Tuning a helical minibinder against an Acidithiobacillus repeat protein

An isoleucine sits in a loop of the target, a tetratricopeptide repeat protein from Acidithiobacillus, with two helix-borne tyrosines nearby. This patch faces the first two helices of an 82-residue minibinder. All structures here are modeled, and every verdict on binding is a prediction drawn from those models, not a measurement.

Target: MSGAEHGYGPDQYRLGLAYAAGDGVAQNFSEAAHWWRKGAYNINPQAELMLGEAYAHGWGVPRDIDKAIHWWKAAVRYGPPEVASRAQLLLDSAV

Starting binder: SEEELERLRQRRKVAKQIGLLAMRAQDIRKKKQRGEEVDEEERRESKKAFKRYLKEIRKRFPDYPENKELLKEAYKRLKDLD

Backbone model:
Amino acid sequence: MSGAEHGYGPDQYRLGLAYAAGDGVAQNFSEAAHWWRKGAYNINPQAELMLGEAYAHGWGVPRDIDKAIHWWKAAVRYGPPEVASRAQLLLDSAV
Amino acid sequence: SEEELERLRQRRKVAKQIGLLAMRAQDIRKKKQRGEEVDEEERRESKKAFKRYLKEIRKRFPDYPENKELLKEAYKRLKDLD
């Protein structure tokens, strides 16, 4: 948690995954979305992708497809090829 | 040396994040110029993140001459988030 608390995007992404899975912490989708949002603001592409998924499915946030599309586009624009490809597939299927 | 290479690698990661935040700042400025609505939480939090990375590169990697042009451009882009 130290890196996540100091604004380190990869740690924020992984903490979000831990809360979503209940891995070492009680499962909590609101906490998962919170940490993925922080990672997204630090331009961690995996956090951007997962925040998009959270909005698309209503995980810890109200379902909002427009916000999901916004964050998947960010993952395409800022992400390395493997993350960008996954995000593009999600964008393509949202139509 | 291995230590010098690792330090350079770490500096490059921070510089990459600065570059990405500069891109986001320009994207936000362009949205404002087009009269499109800007997500104020995203703008505010991106500005905070940008400042954090600028502080980090100056504090942890002060001896890299490449920082001069990077910081000059980055501070211009930071104003795009005002």

At the start, binder helix 1 lies against the target's I43, R77 and Y78, while helix 2 meets the target's Y41, N42, H70 and W71. Substitutions are always in the binder, and each round builds on the current lead, initially the starting design.

Round 1 is E41M/E42D in helix 2. Both glutamates rest on the target's Y41; E41 also hydrogen bonds to it, while E42 touches target W71 and hydrogen bonds to target H70. Our model suggests that the pair severely hinders recognition, so it is dropped. No reliable pose emerges. Methionine lacks the carboxylate and aspartate has less reach, so either could be responsible.

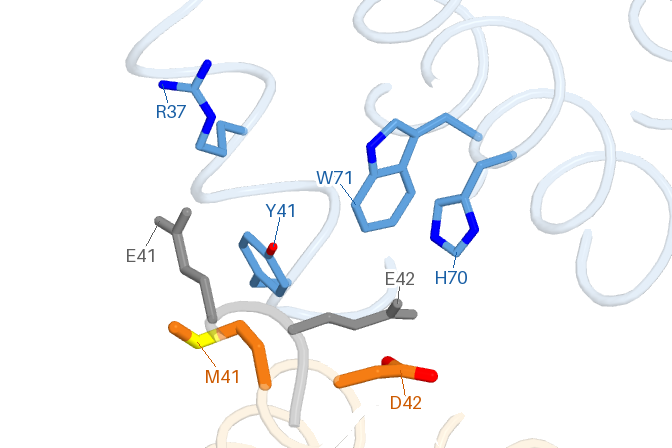
E41M/E42D by target R37, Y41, H70 and W71, with old side chains gray, new ones orange and target residues blue. In every panel, a dashed line is a polar contact in that particular model; the discussion ignores those that don't recur across predictions.

Round 2 is Y53M, at a helix 2 tyrosine that only grazes the target's G7 and N42. Predicted binding deteriorates versus the current lead, and tyrosine stays. The model cannot place this variant with confidence, which such faint contacts do little to explain.

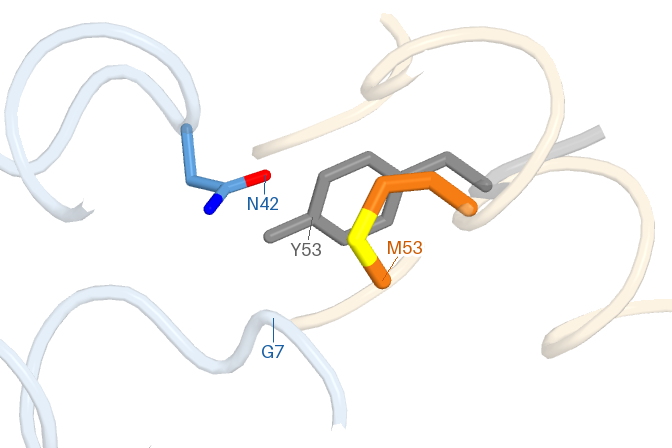
Y53M near target G7 and N42.

Round 3 is L21F, where the helix 1 leucine leans on the target's I43. With this substitution, recognition is expected to improve, making it the current lead. The ring covers both N42 and I43, and binder A49 picks up target Y41. The broader packing apparently outweighs several losses, including hydrogen bonds from binder R24 and R52.

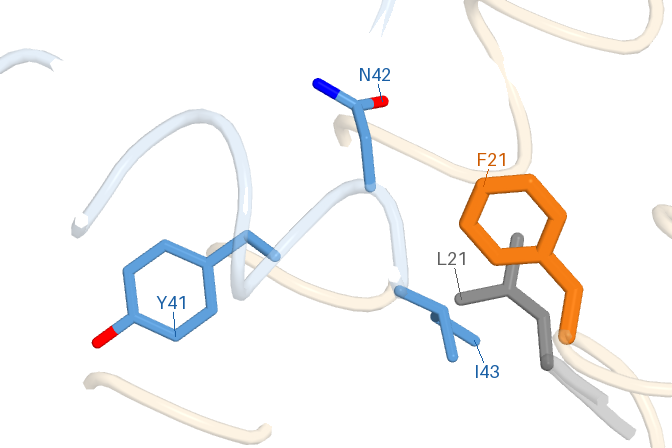
L21F with target Y41, N42 and I43.

Round 4 is F21V/R24F. F21 covers the target's N42 and I43, while R24 lies along target I43 and Y78, hydrogen bonds to the A40 backbone and forms a salt bridge with E48. The model suggests far poorer recognition, and both are discarded. There is no trustworthy pose. Valine may cover too little, or a rigid ring may fit badly at 24.

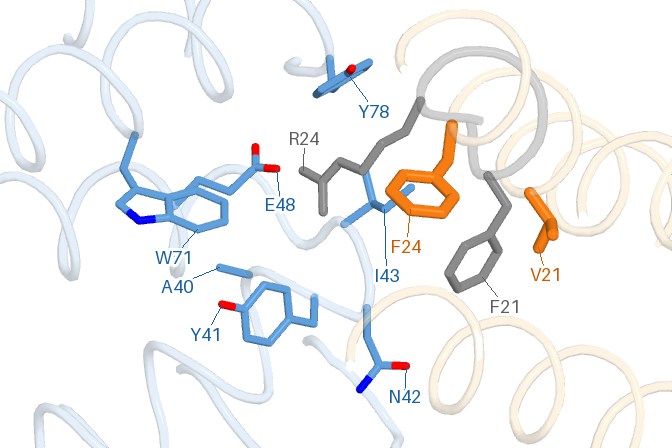
F21V/R24F laid onto the earlier pose, with target A40, Y41, N42, I43, E48, W71 and Y78.

Round 5 is D27T/E45F. In helix 1, D27 makes a salt bridge to the target's R77 and a hydrogen bond to its Y78; in helix 2, E45 rests on target Y41. Predicted binding falls sharply, so the lead stands. No convincing complex forms. Threonine cannot supply the salt bridge, though the phenylalanine may share the blame.

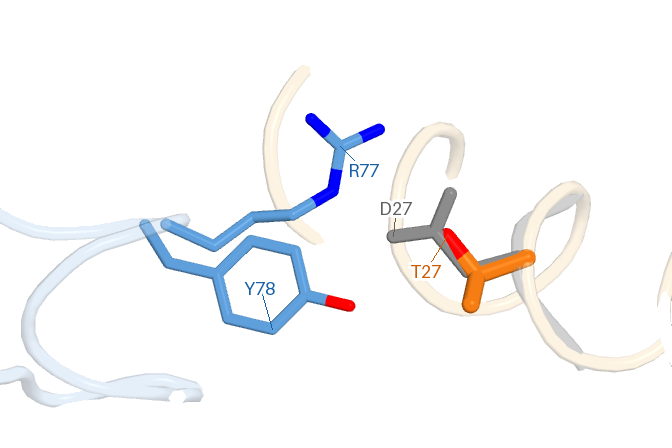
D27T laid onto the earlier pose, with target R77 and Y78.

Round 6 is D27G alone, at that same partner of target R77 and Y78. Should it be made, recognition is expected to deteriorate badly, and D27 is retained. Again the pose is unresolved. The carboxylate probably anchors this end of the interface, although glycine can also destabilize a helix.

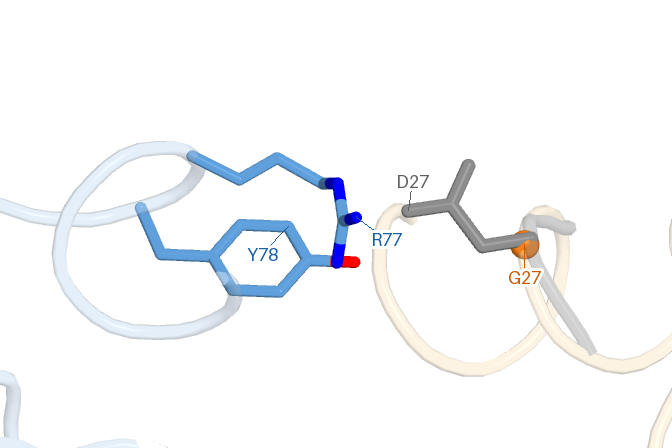
D27G beside target R77 and Y78.

Round 7 is L20F, at a helix 1 leucine touching the target's I43 and Y78. Our model suggests that it hinders recognition, so leucine remains. Phenylalanine reaches the same two residues and nothing new. The contacts give no clear cause, but leucine may simply fit this space better.

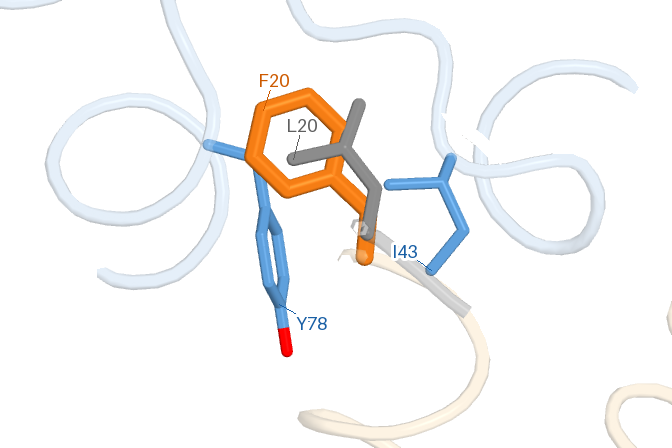
L20F with target I43 and Y78.

Round 8 is R24K/Q26R in helix 1. R24 engages the target's A40, I43, E48 and Y78, whereas Q26 has no lasting contact. Predicted binding improves, and both are carried forward. K24 keeps the I43 and Y78 packing without the hydrogen bond or salt bridge, R26 stays off the target, and binder E42 gains contact with target W71. Arginine's polar links look dispensable, but the credit cannot be divided between the substitutions.

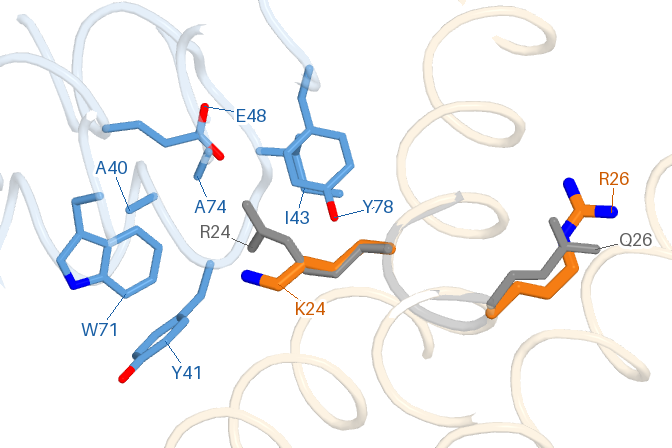
R24K/Q26R with target A40, Y41, I43, E48, W71, A74 and Y78.

Round 9 is N67D, at a helix 3 asparagine with no steady hold on the target. Recognition is expected to remain about the same, and the lead is unchanged. Aspartate makes no contact either, presumably leaving its charge with little to influence.

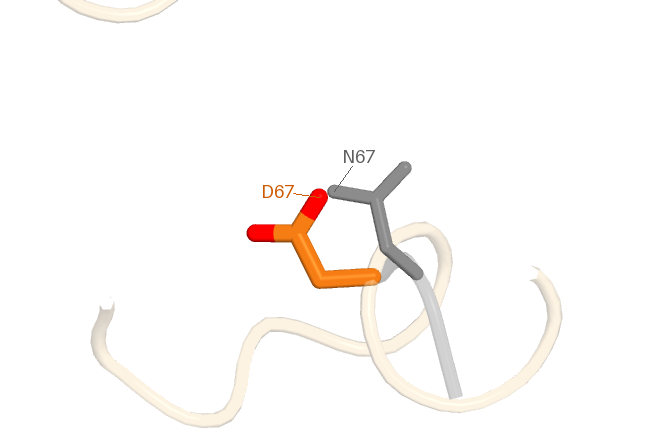
N67D, with no target residue close enough to draw.

Round 10 is E41N, at a glutamate that in the current lead only brushes the target's Y41. The model suggests that it greatly hinders recognition, and it is set aside. The asparagine loses touch with the target, the pose shifts, and binder E42 leaves target W71. Glutamate's length or charge may help position helix 2 more than its light contact implies.

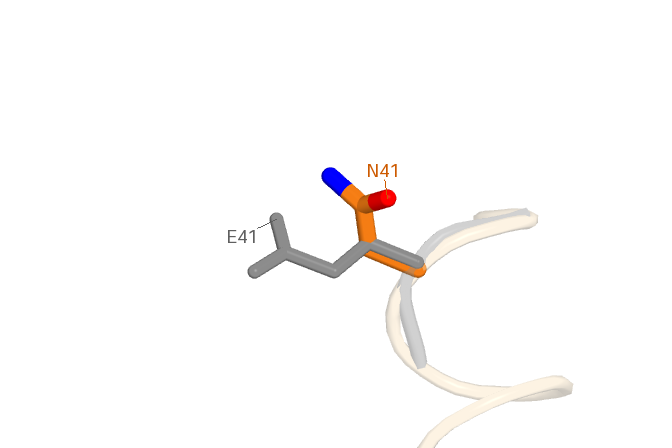
E41N, with the old binder laid onto the new pose and no target residue near enough to draw.

Round 11 is S46T, at a helix 2 serine just within reach of the target's Y41. Predicted binding improves over the current lead, so threonine is adopted. It lightly touches both Y41 and I43. The extra methyl group plausibly fills a little space beside these residues, though that is thin evidence.

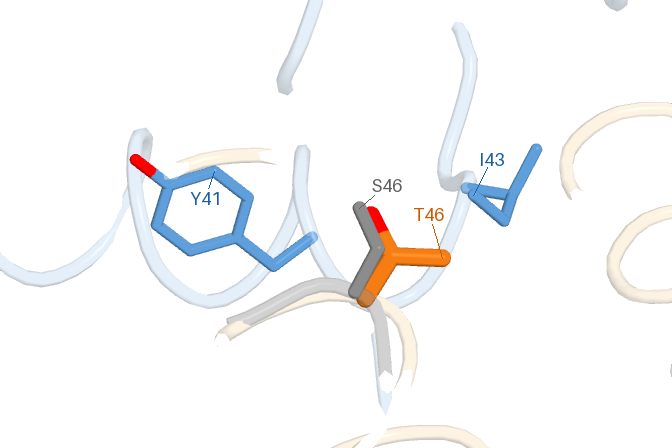
S46T with target Y41 and I43.

Round 12 is M23W/E41Y. M23 in helix 1 lies against the target's R77 and Y78, and E41 skims target Y41. With both made, recognition is expected to deteriorate greatly, and neither is kept. The new rings pack on those same partners, but binder L20 loses target Y78 and binder A49 loses target N42. Bulk may be prying the surfaces apart, or the missing glutamate may be enough, as in round 10.

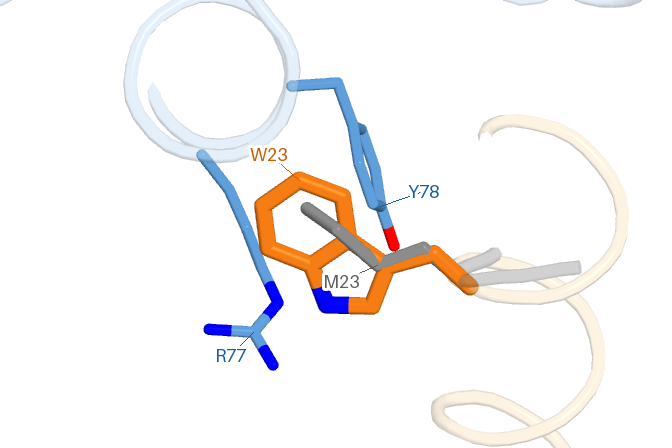
M23W with target R77 and Y78.

Round 13 is E45D/A49L in helix 2, where E45 contacts the target's Y41 and A49 its N42. Our model suggests weaker recognition, so the lead holds. D45 still meets target Y41, L49 switches to that tyrosine, and binder Y53 gains packing and a hydrogen bond with target N42. These contacts don't account for the decline, and neither substitution is isolated.

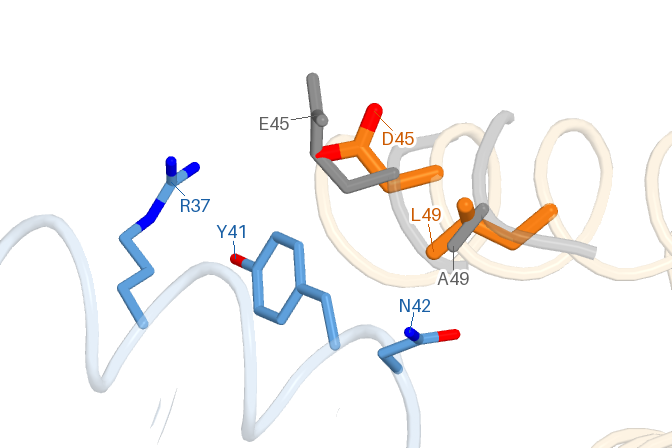
E45D/A49L with target R37, Y41 and N42.

Round 14 is K24T, at the lysine lying across the target's I43 and Y78. Predicted binding deteriorates steeply, and lysine stays. The model finds no dependable pose. Arginine and lysine both offer a long, flexible, positively charged side chain; short, branched threonine probably cannot span the two partners.

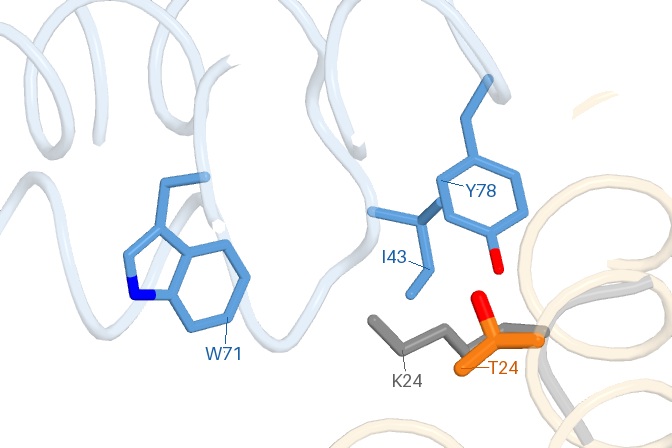
K24T laid onto the earlier pose, with target I43, W71 and Y78.

Round 15 is Y53H, at a tyrosine that now has no steady target contact. Should it be made, recognition is predicted to improve, and it becomes the current lead. Histidine grazes target G7 and N42, while binder Q17 gains a hydrogen bond to the target's I43 backbone and binder E41 packs on and hydrogen bonds to target Y41. A compact polar ring may let both helices settle in a way that tyrosine and methionine do not.

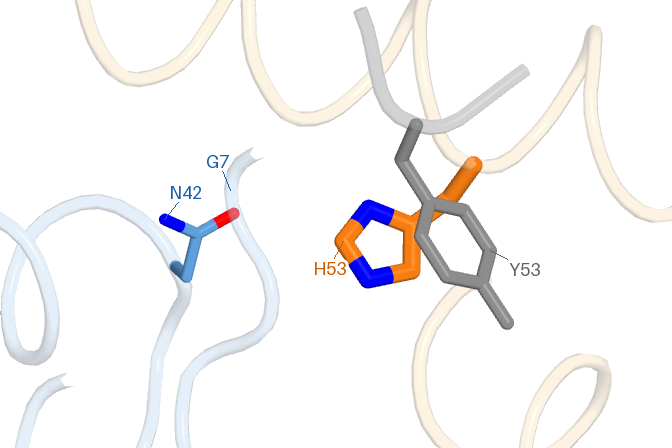
Y53H near target G7 and N42.

Round 16 is A49F, at the alanine resting on the target's N42. The model suggests essentially unchanged recognition, so alanine is kept. The ring reaches target G7, Y41 and N42, and binder H53 hydrogen bonds to N42. However, binder R52 loses its bond to N42, and binder K48 comes close to the like-charged target K38. Gains and costs seem to cancel.

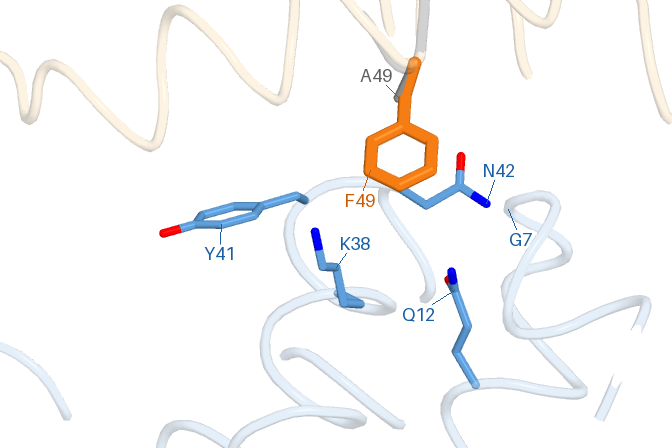
A49F with target G7, Q12, K38, Y41 and N42.

The best design overall is the round 15 lead, carrying L21F/R24K/Q26R/S46T/Y53H. It has a confidently modeled interface and is predicted to bind far better than the start.

Final binder: SEEELERLRQRRKVAKQIGLFAMKARDIRKKKQRGEEVDEEERRETKKAFKRHLKEIRKRFPDYPENKELLKEAYKRLKDLD

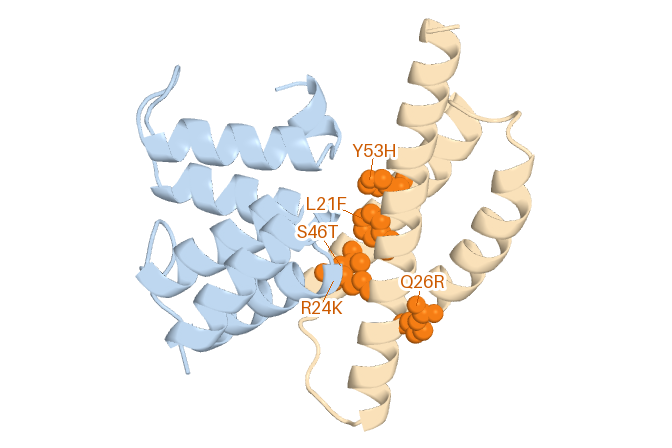
The final complex, with the target pale blue, the binder pale orange and side chains that differ from the start as orange spheres.

For this target, the predictions favor a helix 1 that wraps the target's I43 and Y78. That means leucine at binder position 20, an aromatic ring at 21, methionine at 23 and a long basic side chain at 24. Binder Q17 hydrogen bonds to the backbone of the target's N42 and I43, and an aspartate at 27 ties down the target's R77 and Y78.

On helix 2, they favor glutamates at 41, 42 and 45 around the target's Y41, with binder E42 also reaching target H70 and W71; of these, only E41 is tested alone. Threonine at 46 and histidine at 53 suit the margins, while binder A49 and R52 meet target N42. The models argue against shortening 24, stripping the carboxylate from 27 or 41, or putting methionine at 53. Extra bulk needs care too: phenylalanine is predicted to help at 21, hurt at 20 and make little difference at 49.